# Changing a minibinder against a *Paracoccus* DUF2513 protein

The target was a DUF2513 domain-containing protein from *Paracoccus alkenifer*. Its site consisted of a β-strand and the loops and helices around it.

Target sequence: MEMGACPYVYLWGMPMRRDDDLIRRLMLDFEASQEFLLVCTPHNQSPHEERLKYYHLKLLADAGLLEESGSRGGIFRMTNAGHDFCAAIRDDAAWARTKAAAASVSGVGLSLLRDISMAFLRKKLSDLGVPLD

Starting minibinder, 79 residues: QRASISAELARRNAESPDGYIGMFFISESNYRELVDVINRSDDNSELVALLRRIFGPEAGLSDEALEKTADRLRFVLGR

This is the structural model for those sequences.
Amino acid sequence: MEMGACPYVYLWGMPMRRDDDLIRRLMLDFEASQEFLLVCTPHNQSPHEERLKYYHLKLLADAGLLEESGSRGGIFRMTNAGHDFCAAIRDDAAWARTKAAAASVSGVGLSLLRDISMAFLRKKLSDLGVPLD
Amino acid sequence: QRASISAELARRNAESPDGYIGMFFISESNYRELVDVINRSDDNSELVALLRRIFGPEAGLSDEALEKTADRLRFVLGR
């Protein structure tokens, strides 16, 4: 494999689109594991599904929901923000509302998806009478 | 729960065309031991034994899958 090139050059012709439901599944599975670390070490010729999971873990790390470590990458820890995100999206109805709100705005990134999910959680707590100040 | 998720993931990955476990959850203590074994020995026998303990017998992993996994982890984590 050509070293030093952007990884996306090597993925030309194979679309790498953000799958928000995969993001949700990865985060909830990680939290449910109750393990400290997730190891994900595909190589360039790994099956597409494994490389896609790795891509999404990189996106989650970019958004601060996971923290990637290891000298060559591939070791992930859930951050506190990641736990908060899981809490906001754990309920299927909350997730559906989050996706619907995101779909109403062009160009919603993962950071905005996180903010939308947290806004719905805060509203739910306020509606239940929980002080948020 | 946790063990069930990890064993299922390991089993599914071992049946892939690559034949190694490319994604799994691990405790901090097992991870530290994993890195320590990788760094102190070039021989995979100890690392394979550790991986069997981490994934558990219910995963049903072959020696070949564990050897390939050891080789991959050595590449990624070895220093």
């Amino acid at each position: 494999m050509e070293m030093g090139a952007c990884p996306y050059v090597y993925l030309w012709g194979m679309p790498m689109r953000r799958d928000d439901d995969l993001i949700r599944r990865l985060m909830l599975d990680f939290e449910a594991s109750q393990e400290f670390l997730l190891v994900c070490t595909p190589h360039n010729q790994s099956p597409h599904e494994e490389r896609l999971k790795y891509y999404h873990l990189k996106l989650l790390a970019d958004a601060g929901l996971l923290e990637e470590s290891g000298s060559r990458g591939g070791i992930f820890r859930m951050t506190n923000a990641g736990h908060d995100f899981c809490a906001a999206i754990r309920d299927d109805a909350a997730w559906a509302r989050t996706k619907a709100a995101a779909a109403s705005v062009s160009g919603v990134g993962l950071s905005l998806l996180r903010d939308i999910s947290m806004a719905f959680l805060r509203k739910k707590l306020s509606d239940l009478g929980v002080p948020l100040d | 729960q946790r063990a069930s998720i990890s064993a299922e993931l390991a089993r599914r990955n071992a049946e892939s065309p690559d034949g190694y476990i490319g994604m799994f959850f691990i405790s901090e203590s097992n991870y530290r031991e994993l890195v320590d074994v990788i760094n102190r020995s070039d021989d995979n026998s100890e690392l394979v034994a550790l991986l069997r303990r981490i994934f558990g017998p219910e995963a049903g992993l072959s020696d070949e899958a564990l050897e390939k996994t050891a080789d991959r982890l050595r590449f990624v984590l070895g220093r």

All structures and binding outcomes here were computed, not measured.

At the start, the binder's strand, Met23 to Ile26, paired through backbone hydrogen bonds with the target's strand, Leu37 to Cys40, while the binder's helices touched the surrounding surface. Each design was made from the best one so far, called the parent, and compared with it.

## 1. Tyrosine 20 to serine

Bearing the change of tyrosine 20 to serine, the binder was predicted to bind about as strongly as the parent. In a binder loop, Tyr20 had rested against target His43 and hydrogen-bonded to Ser46 and the Thr41 backbone. Serine made no lasting contact, but binder Gly22 and Arg72 gained polar contacts with target Glu50, which may have compensated. The parent was kept.

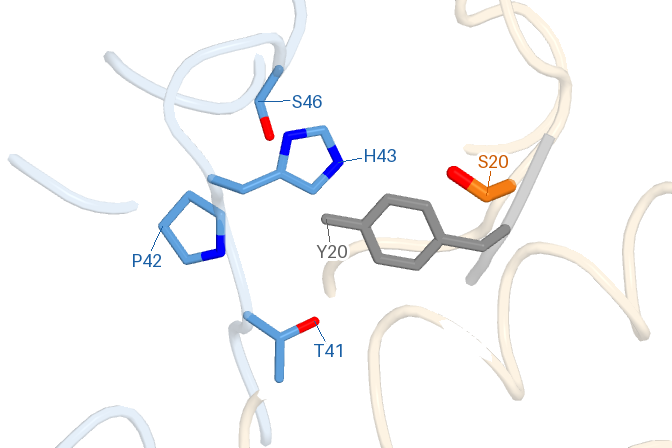
Tyrosine 20 (gray) to serine (orange), with target Thr41, Pro42, His43 and Ser46 in blue. Dashes in these pictures mark polar contacts in a single prediction; the text follows the consensus of the predictions, so the two can differ.

## 2. Alanine 3 to proline, arginine 12 to glutamate, glycine 60 to alanine

The predicted effect of these changes on binding was neutral, and none was kept. Replacing Arg12 in the binder's first helix removed a positive charge near target Lys53, but glutamate formed no salt bridge in return. Binder positions 3 and 60 had no stable contact before or after.

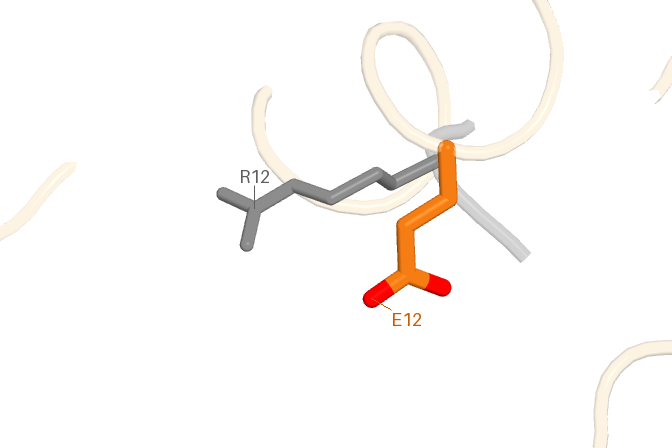
Arginine 12 to glutamate, with no target residue close enough to draw.

## 3. Glycine 60 to serine

Changing glycine 60 to serine left predicted affinity level with the parent, which stayed. Neither residue engaged the target from this binder loop.

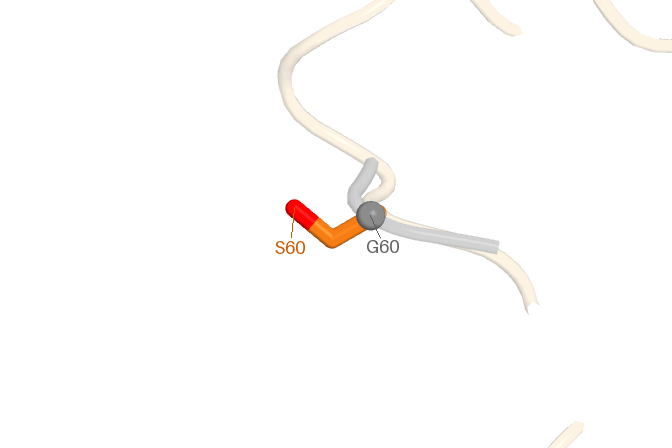
Glycine 60 to serine, with no target residue nearby.

## 4. Arginine 2 to leucine, isoleucine 5 to tryptophan, isoleucine 26 to tyrosine

The computed effect of this combination was strongly unfavorable, and it was dropped. In the parent's first helix, Arg2 had leaned on target Gln34 and Ile5 had grazed Ser33, while binder Ile26 lay against target Leu37. The new design could not be placed reliably on the target. Bulky rings may have crowded the paired strands, though no single change could be blamed.

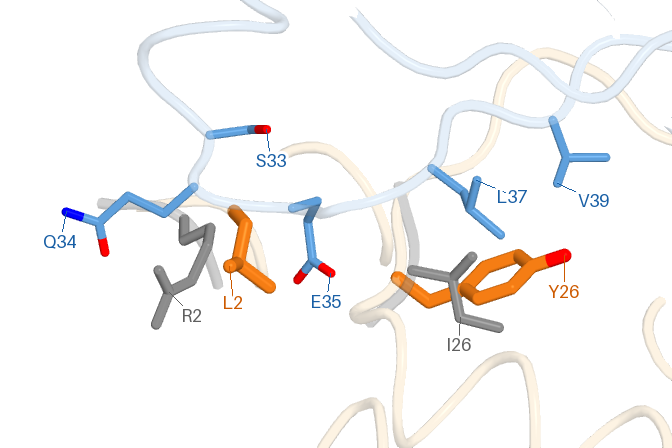
Isoleucine 26 to tyrosine and arginine 2 to leucine, with target Ser33, Gln34, Glu35, Leu37 and Val39.

## 5. Aspartate 18 to glutamate, phenylalanine 25 to arginine, arginine 72 to isoleucine

These changes were a large loss for predicted binding and were discarded. Binder Phe25 had nestled among target Asp29, Phe30, Ser33, Glu35 and Leu38. Arg72, in the binder's fourth helix, had hydrogen-bonded to the backbone of target Thr41 and Pro42, which an isoleucine side chain cannot do. Binder Asp18 had no regular partner. No dependable complex emerged, perhaps because aromatic packing and hydrogen bonds were removed together.

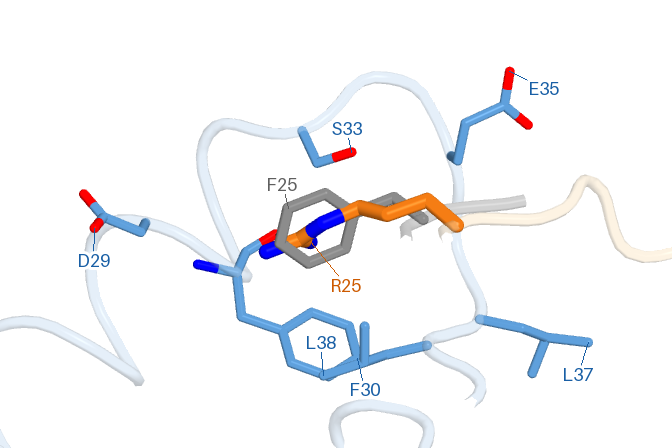
Phenylalanine 25 to arginine, with target Asp29, Phe30, Ser33, Glu35 and Leu38.

## 6. Arginine 2 to lysine

With arginine 2 changed to lysine, the binder was expected to track the parent closely. Lysine kept the charge but lost the contact with target Gln34, suggesting that this contact contributed little. The parent remained.

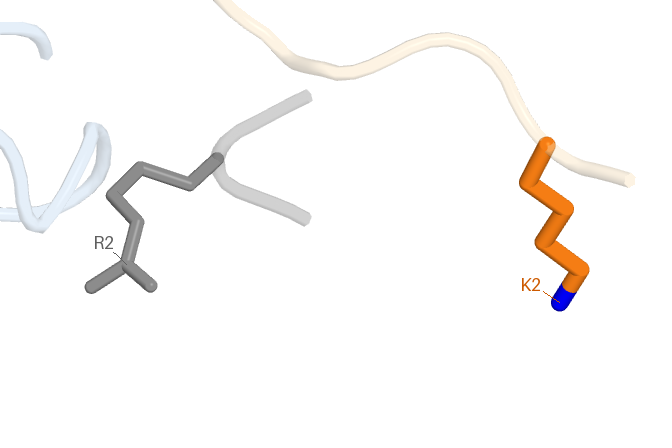
Arginine 2 to lysine, with the old binder laid onto the new pose and no target residue in range.

## 7. Proline 17 to alanine, phenylalanine 24 to histidine, isoleucine 26 to glutamine

Bearing these changes, the binder was predicted to bind far less strongly, and it was set aside. Binder Phe24 and Ile26 had covered target Val39 and Leu37, whereas the binder's loop residue Pro17 had no persistent contact. The binding position became uncertain, plausibly because polar side chains are poor partners for that hydrophobic surface.

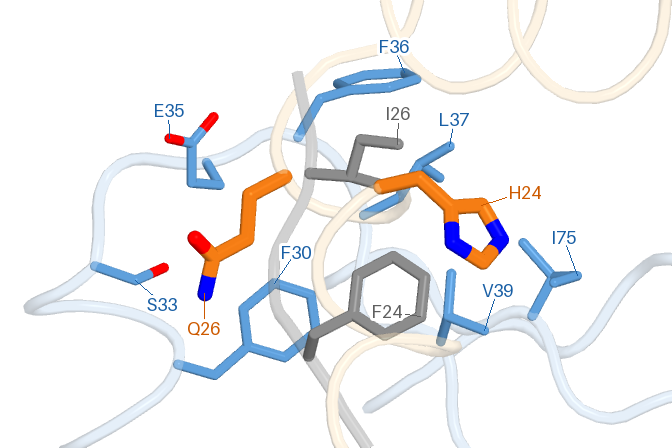
Phenylalanine 24 to histidine and isoleucine 26 to glutamine, laid onto the parent's pose, with target Phe36, Leu37, Val39 and Ile75.

## 8. Phenylalanine 25 to tyrosine

The predicted effect of phenylalanine 25 to tyrosine, judged against the parent, was an improvement. The ring still reached from the binder's strand to target Phe30, Ser33, Glu35 and Leu38, though no longer to Asp29. A hydroxyl may suit this partly polar patch, but no new hydrogen bond appeared, so the contacts did not explain the gain. This design became the parent.

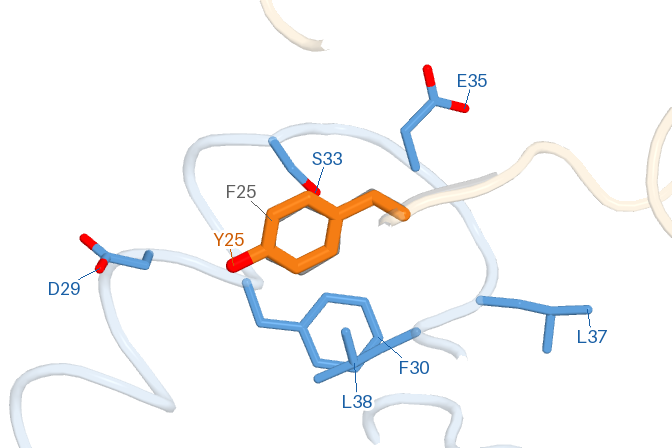
Phenylalanine 25 to tyrosine, with target Asp29, Phe30, Ser33, Glu35 and Leu38.

## 9. Isoleucine 26 to asparagine

Changing isoleucine 26 to asparagine brought a large loss of predicted affinity, so isoleucine stayed. Binder Ile26 had met target Leu37 with both backbone and side chain, and with asparagine no convincing bound arrangement was found. Since the two are similar in size, this lone change pointed to a need for hydrophobic character, or for isoleucine's preference for strands.

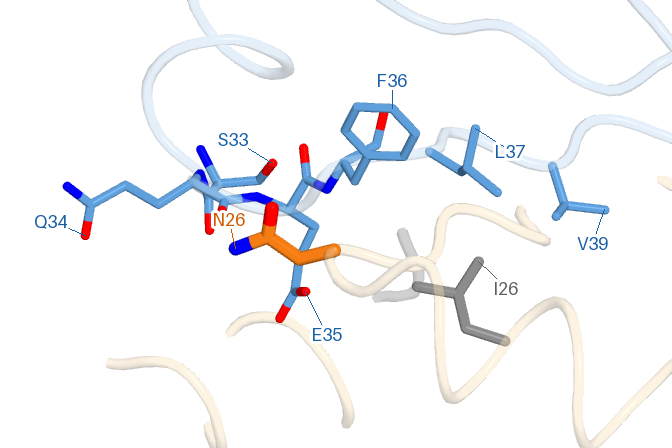
Isoleucine 26 to asparagine, laid onto the parent's pose, with target Glu35, Phe36, Leu37 and Val39.

## 10. Aspartate 18 to serine, glycine 22 to serine, aspartate 42 to arginine

The computed effect of these loop changes on binding was favorable, and all were carried into a new parent. Binder Ser18 and Ser22 each gained a hydrogen bond to target Glu50. Ser22 also touched target Pro42 and kept glycine's backbone bond with Thr41. Binder position 42 remained out of contact. Hydroxyls can donate hydrogen bonds to a carboxylate that aspartate would repel, making the serines plausible contributors, although none of the changes was tested alone.

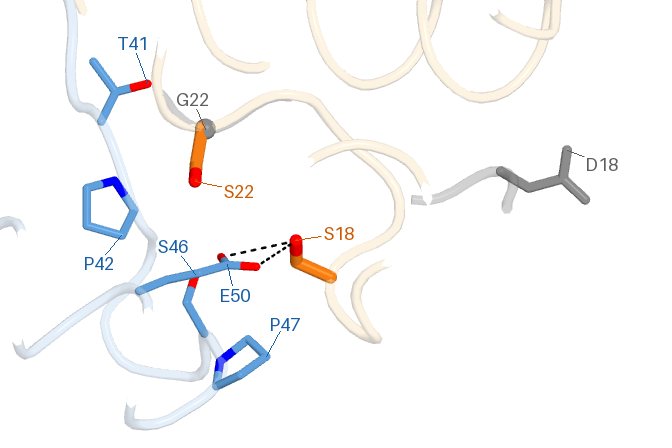
Glycine 22 to serine and aspartate 18 to serine, with target Thr41, Pro42, Ser46, Pro47 and Glu50.

## 11. Glutamine 1 to serine, arginine 2 to proline, phenylalanine 75 to glutamate

These changes were binding-neutral in the prediction and were not kept. Binder position 1 stayed free, while Pro2 touched target Gln34 but lost arginine's hydrogen bond there and its contact with Ser33. In the binder's fourth helix, position 75 lost its backbone hydrogen bond to the target's Arg72. The backbones of binder Val76 and Gly78 bonded to it instead, possibly offsetting the loss.

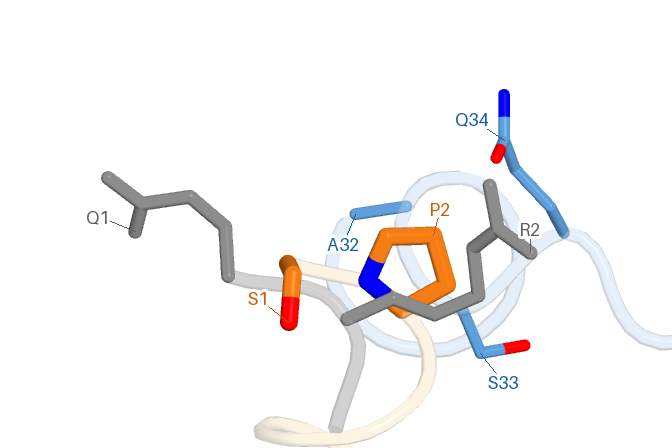
Arginine 2 to proline and glutamine 1 to serine, with target Ala32, Ser33 and Gln34.

## 12. Isoleucine 5 to lysine

With isoleucine 5 changed to lysine, the binder was expected to bind much like the parent, which was retained. Binder Ile5 had no lasting contact, whereas lysine formed a salt bridge with target Asp29. Such pairs often add little at a surface, where both charges are already well served by water.

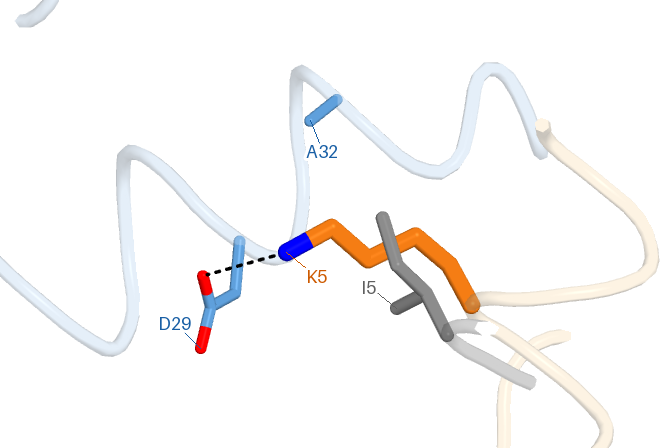
Isoleucine 5 to lysine, with target Asp29 and Ala32.

## 13. Isoleucine 26 to valine

Bearing the change of isoleucine 26 to valine, the binder had essentially unchanged predicted strength. Valine preserved the backbone pairing and packing with target Leu37. Unlike asparagine, it is hydrophobic and β-branched, which probably let it do the same job. The parent kept isoleucine.

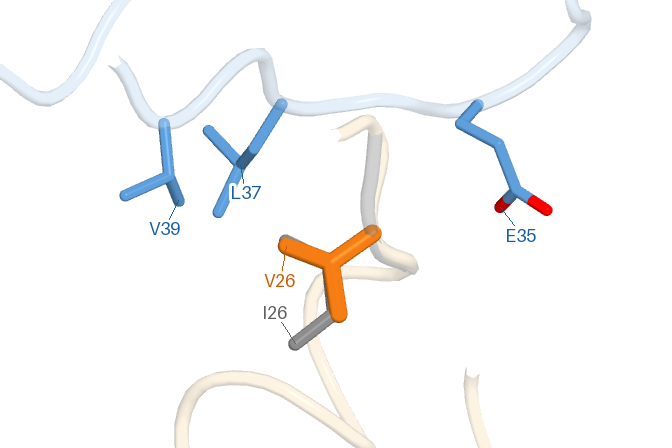
Isoleucine 26 to valine, with target Glu35, Leu37 and Val39.

## 14. Phenylalanine 24 to isoleucine

The modelled effect of phenylalanine 24 to isoleucine on binding was a reduction, and the change was rejected. The binder's strand still hydrogen-bonded to target Val39, but the new side chain no longer lay against it. Binder Tyr31 picked up a Val39 contact without rescuing the design. Hydrophobicity alone seemed insufficient here without the ring's reach.

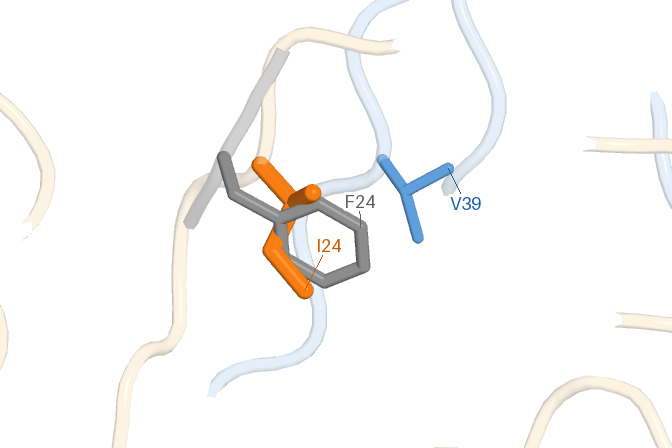
Phenylalanine 24 to isoleucine, with target Val39.

## 15. Arginine 2 to lysine, methionine 23 to leucine, tyrosine 25 to lysine

This design showed a steep loss of predicted affinity and was dropped. Binder Lys2 lost touch with the target, although that change alone had been neutral earlier. Binder Leu23 kept methionine's contacts with target Leu38 and Cys40 but not Lys53. Binder Lys25 had the same neighbors as tyrosine, putting a charged side chain beside target Phe30 and Leu38. Either strand change could have been responsible.

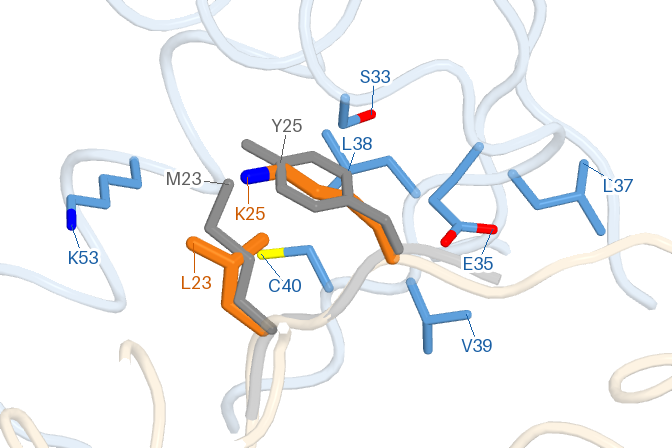
Tyrosine 25 to lysine and methionine 23 to leucine, with target Ser33, Glu35, Leu38, Cys40 and Lys53.

## 16. Serine 6 to asparagine

The computed effect of serine 6 to asparagine on binding was negligible, and the parent stood. Neither residue held on to the target from the first helix. Binder Met23 lost its contact with target Lys53, hinting that this contact was dispensable.

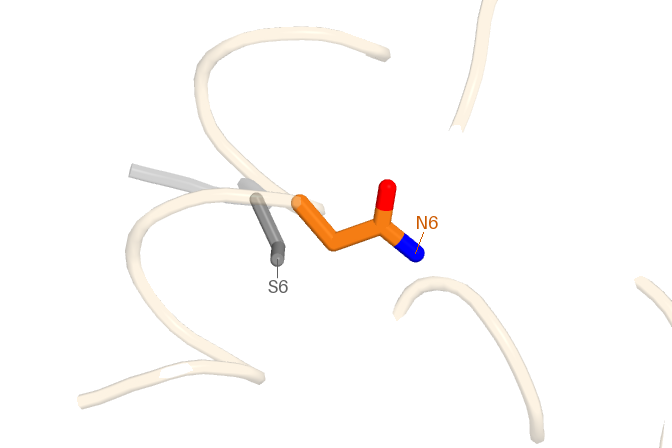
Serine 6 to asparagine, with no target residue near enough to show.

## 17. Serine 18 to aspartate, phenylalanine 24 to alanine, tyrosine 31 to glutamine

Together these changes were a severe loss for predicted binding and were discarded. They removed the binder's Ser18 hydroxyl that had bonded to target Glu50, the ring covering target Val39, and the second-helix ring resting on target Leu37 and Ile75. The complex could not be modelled with confidence, and each change's share remained unknown.

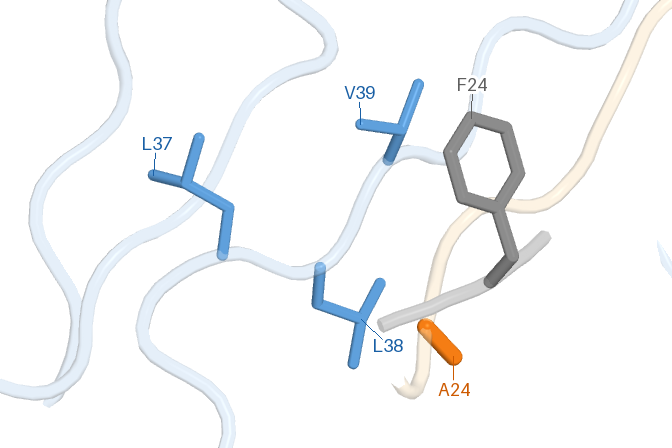
Phenylalanine 24 to alanine, with target Leu37, Leu38 and Val39.

## 18. Phenylalanine 24 to leucine, tyrosine 31 to valine, arginine 72 to serine

With these changes included, the binder was expected to bind far more weakly than the parent, which was kept. Binder Leu24, like isoleucine earlier, failed to pack against target Val39. Binder Val31 reached target Leu37 but not Ile75. Binder Ser72 still touched target Thr41 but lost His43 and the hydrogen bonds to the target's backbone. The smaller side chains probably left the interface too loosely filled.

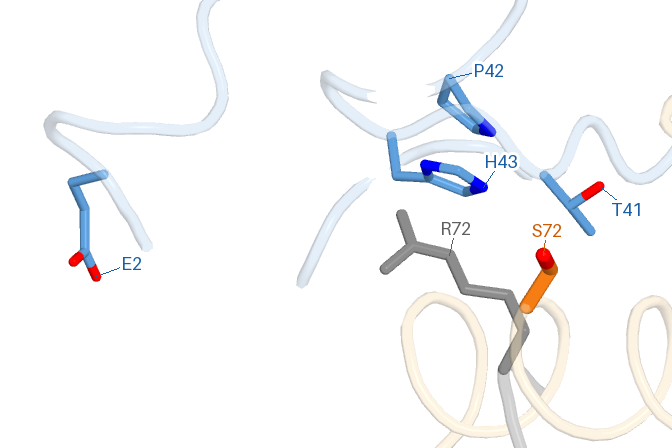
Binder arginine 72 to serine, with target Glu2, Thr41, Pro42 and His43.

## 19. Serine 18 to aspartate, serine 22 to glycine, tyrosine 25 to phenylalanine

Bearing these reversions, the binder was predicted to bind much less strongly, and they were not adopted. Binder positions 18 and 22 lost their hydrogen bonds to target Glu50, and Gly22 no longer touched target Pro42. Binder Phe25 kept tyrosine's neighbors. A new salt bridge from binder Arg12 to Glu50 did not make up the difference. Because binder Arg42 was still present, it seemed unable to sustain the earlier gains alone.

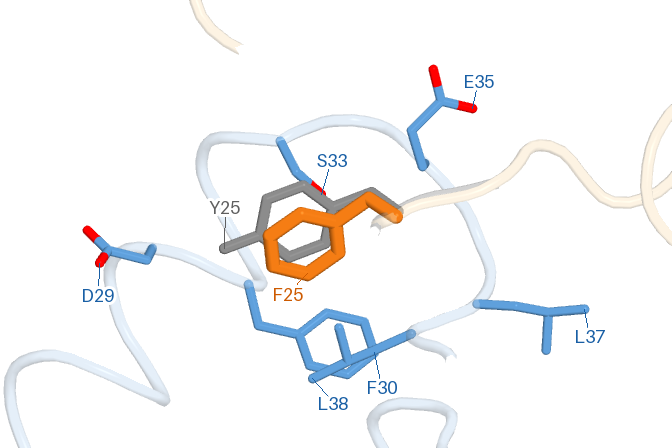
Tyrosine 25 to phenylalanine, with target Asp29, Phe30, Ser33, Glu35 and Leu38.

## The best design and what the target wants

Design 10 was the best overall, with far better predicted binding than the start. It carried aspartate 18 to serine, glycine 22 to serine, phenylalanine 25 to tyrosine and aspartate 42 to arginine.

Final sequence: QRASISAELARRNAESPSGYISMFYISESNYRELVDVINRSRDNSELVALLRRIFGPEAGLSDEALEKTADRLRFVLGR

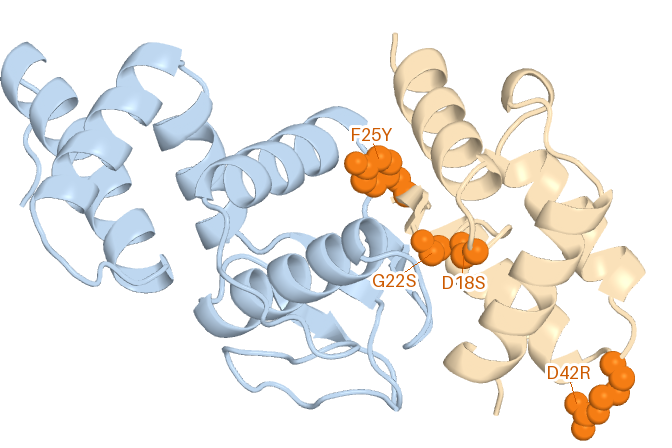
The final complex, with the target pale blue, the binder pale orange and the side chains that differ from the start as orange spheres.

The predictions favored a binder strand paired with the target from Leu37 to Thr41. On the binder, they favored phenylalanine at 24 to cover target Val39, tyrosine at 25 for the patch around target Phe30 and Leu38, and isoleucine or valine at 26 against target Leu37. Serines at binder positions 18 and 22, bonding to target Glu50, were favored as part of a group. Binder Met23, Tyr31 and Arg72 also appeared worth keeping, though they were only ever changed alongside other residues.

The predictions argued against a polar residue at binder position 26, an aliphatic replacement for the ring at 24 and, less directly, a positive charge at 25. Adjusting charges in the binder's first helix brought no predicted benefit, even when a new salt bridge formed.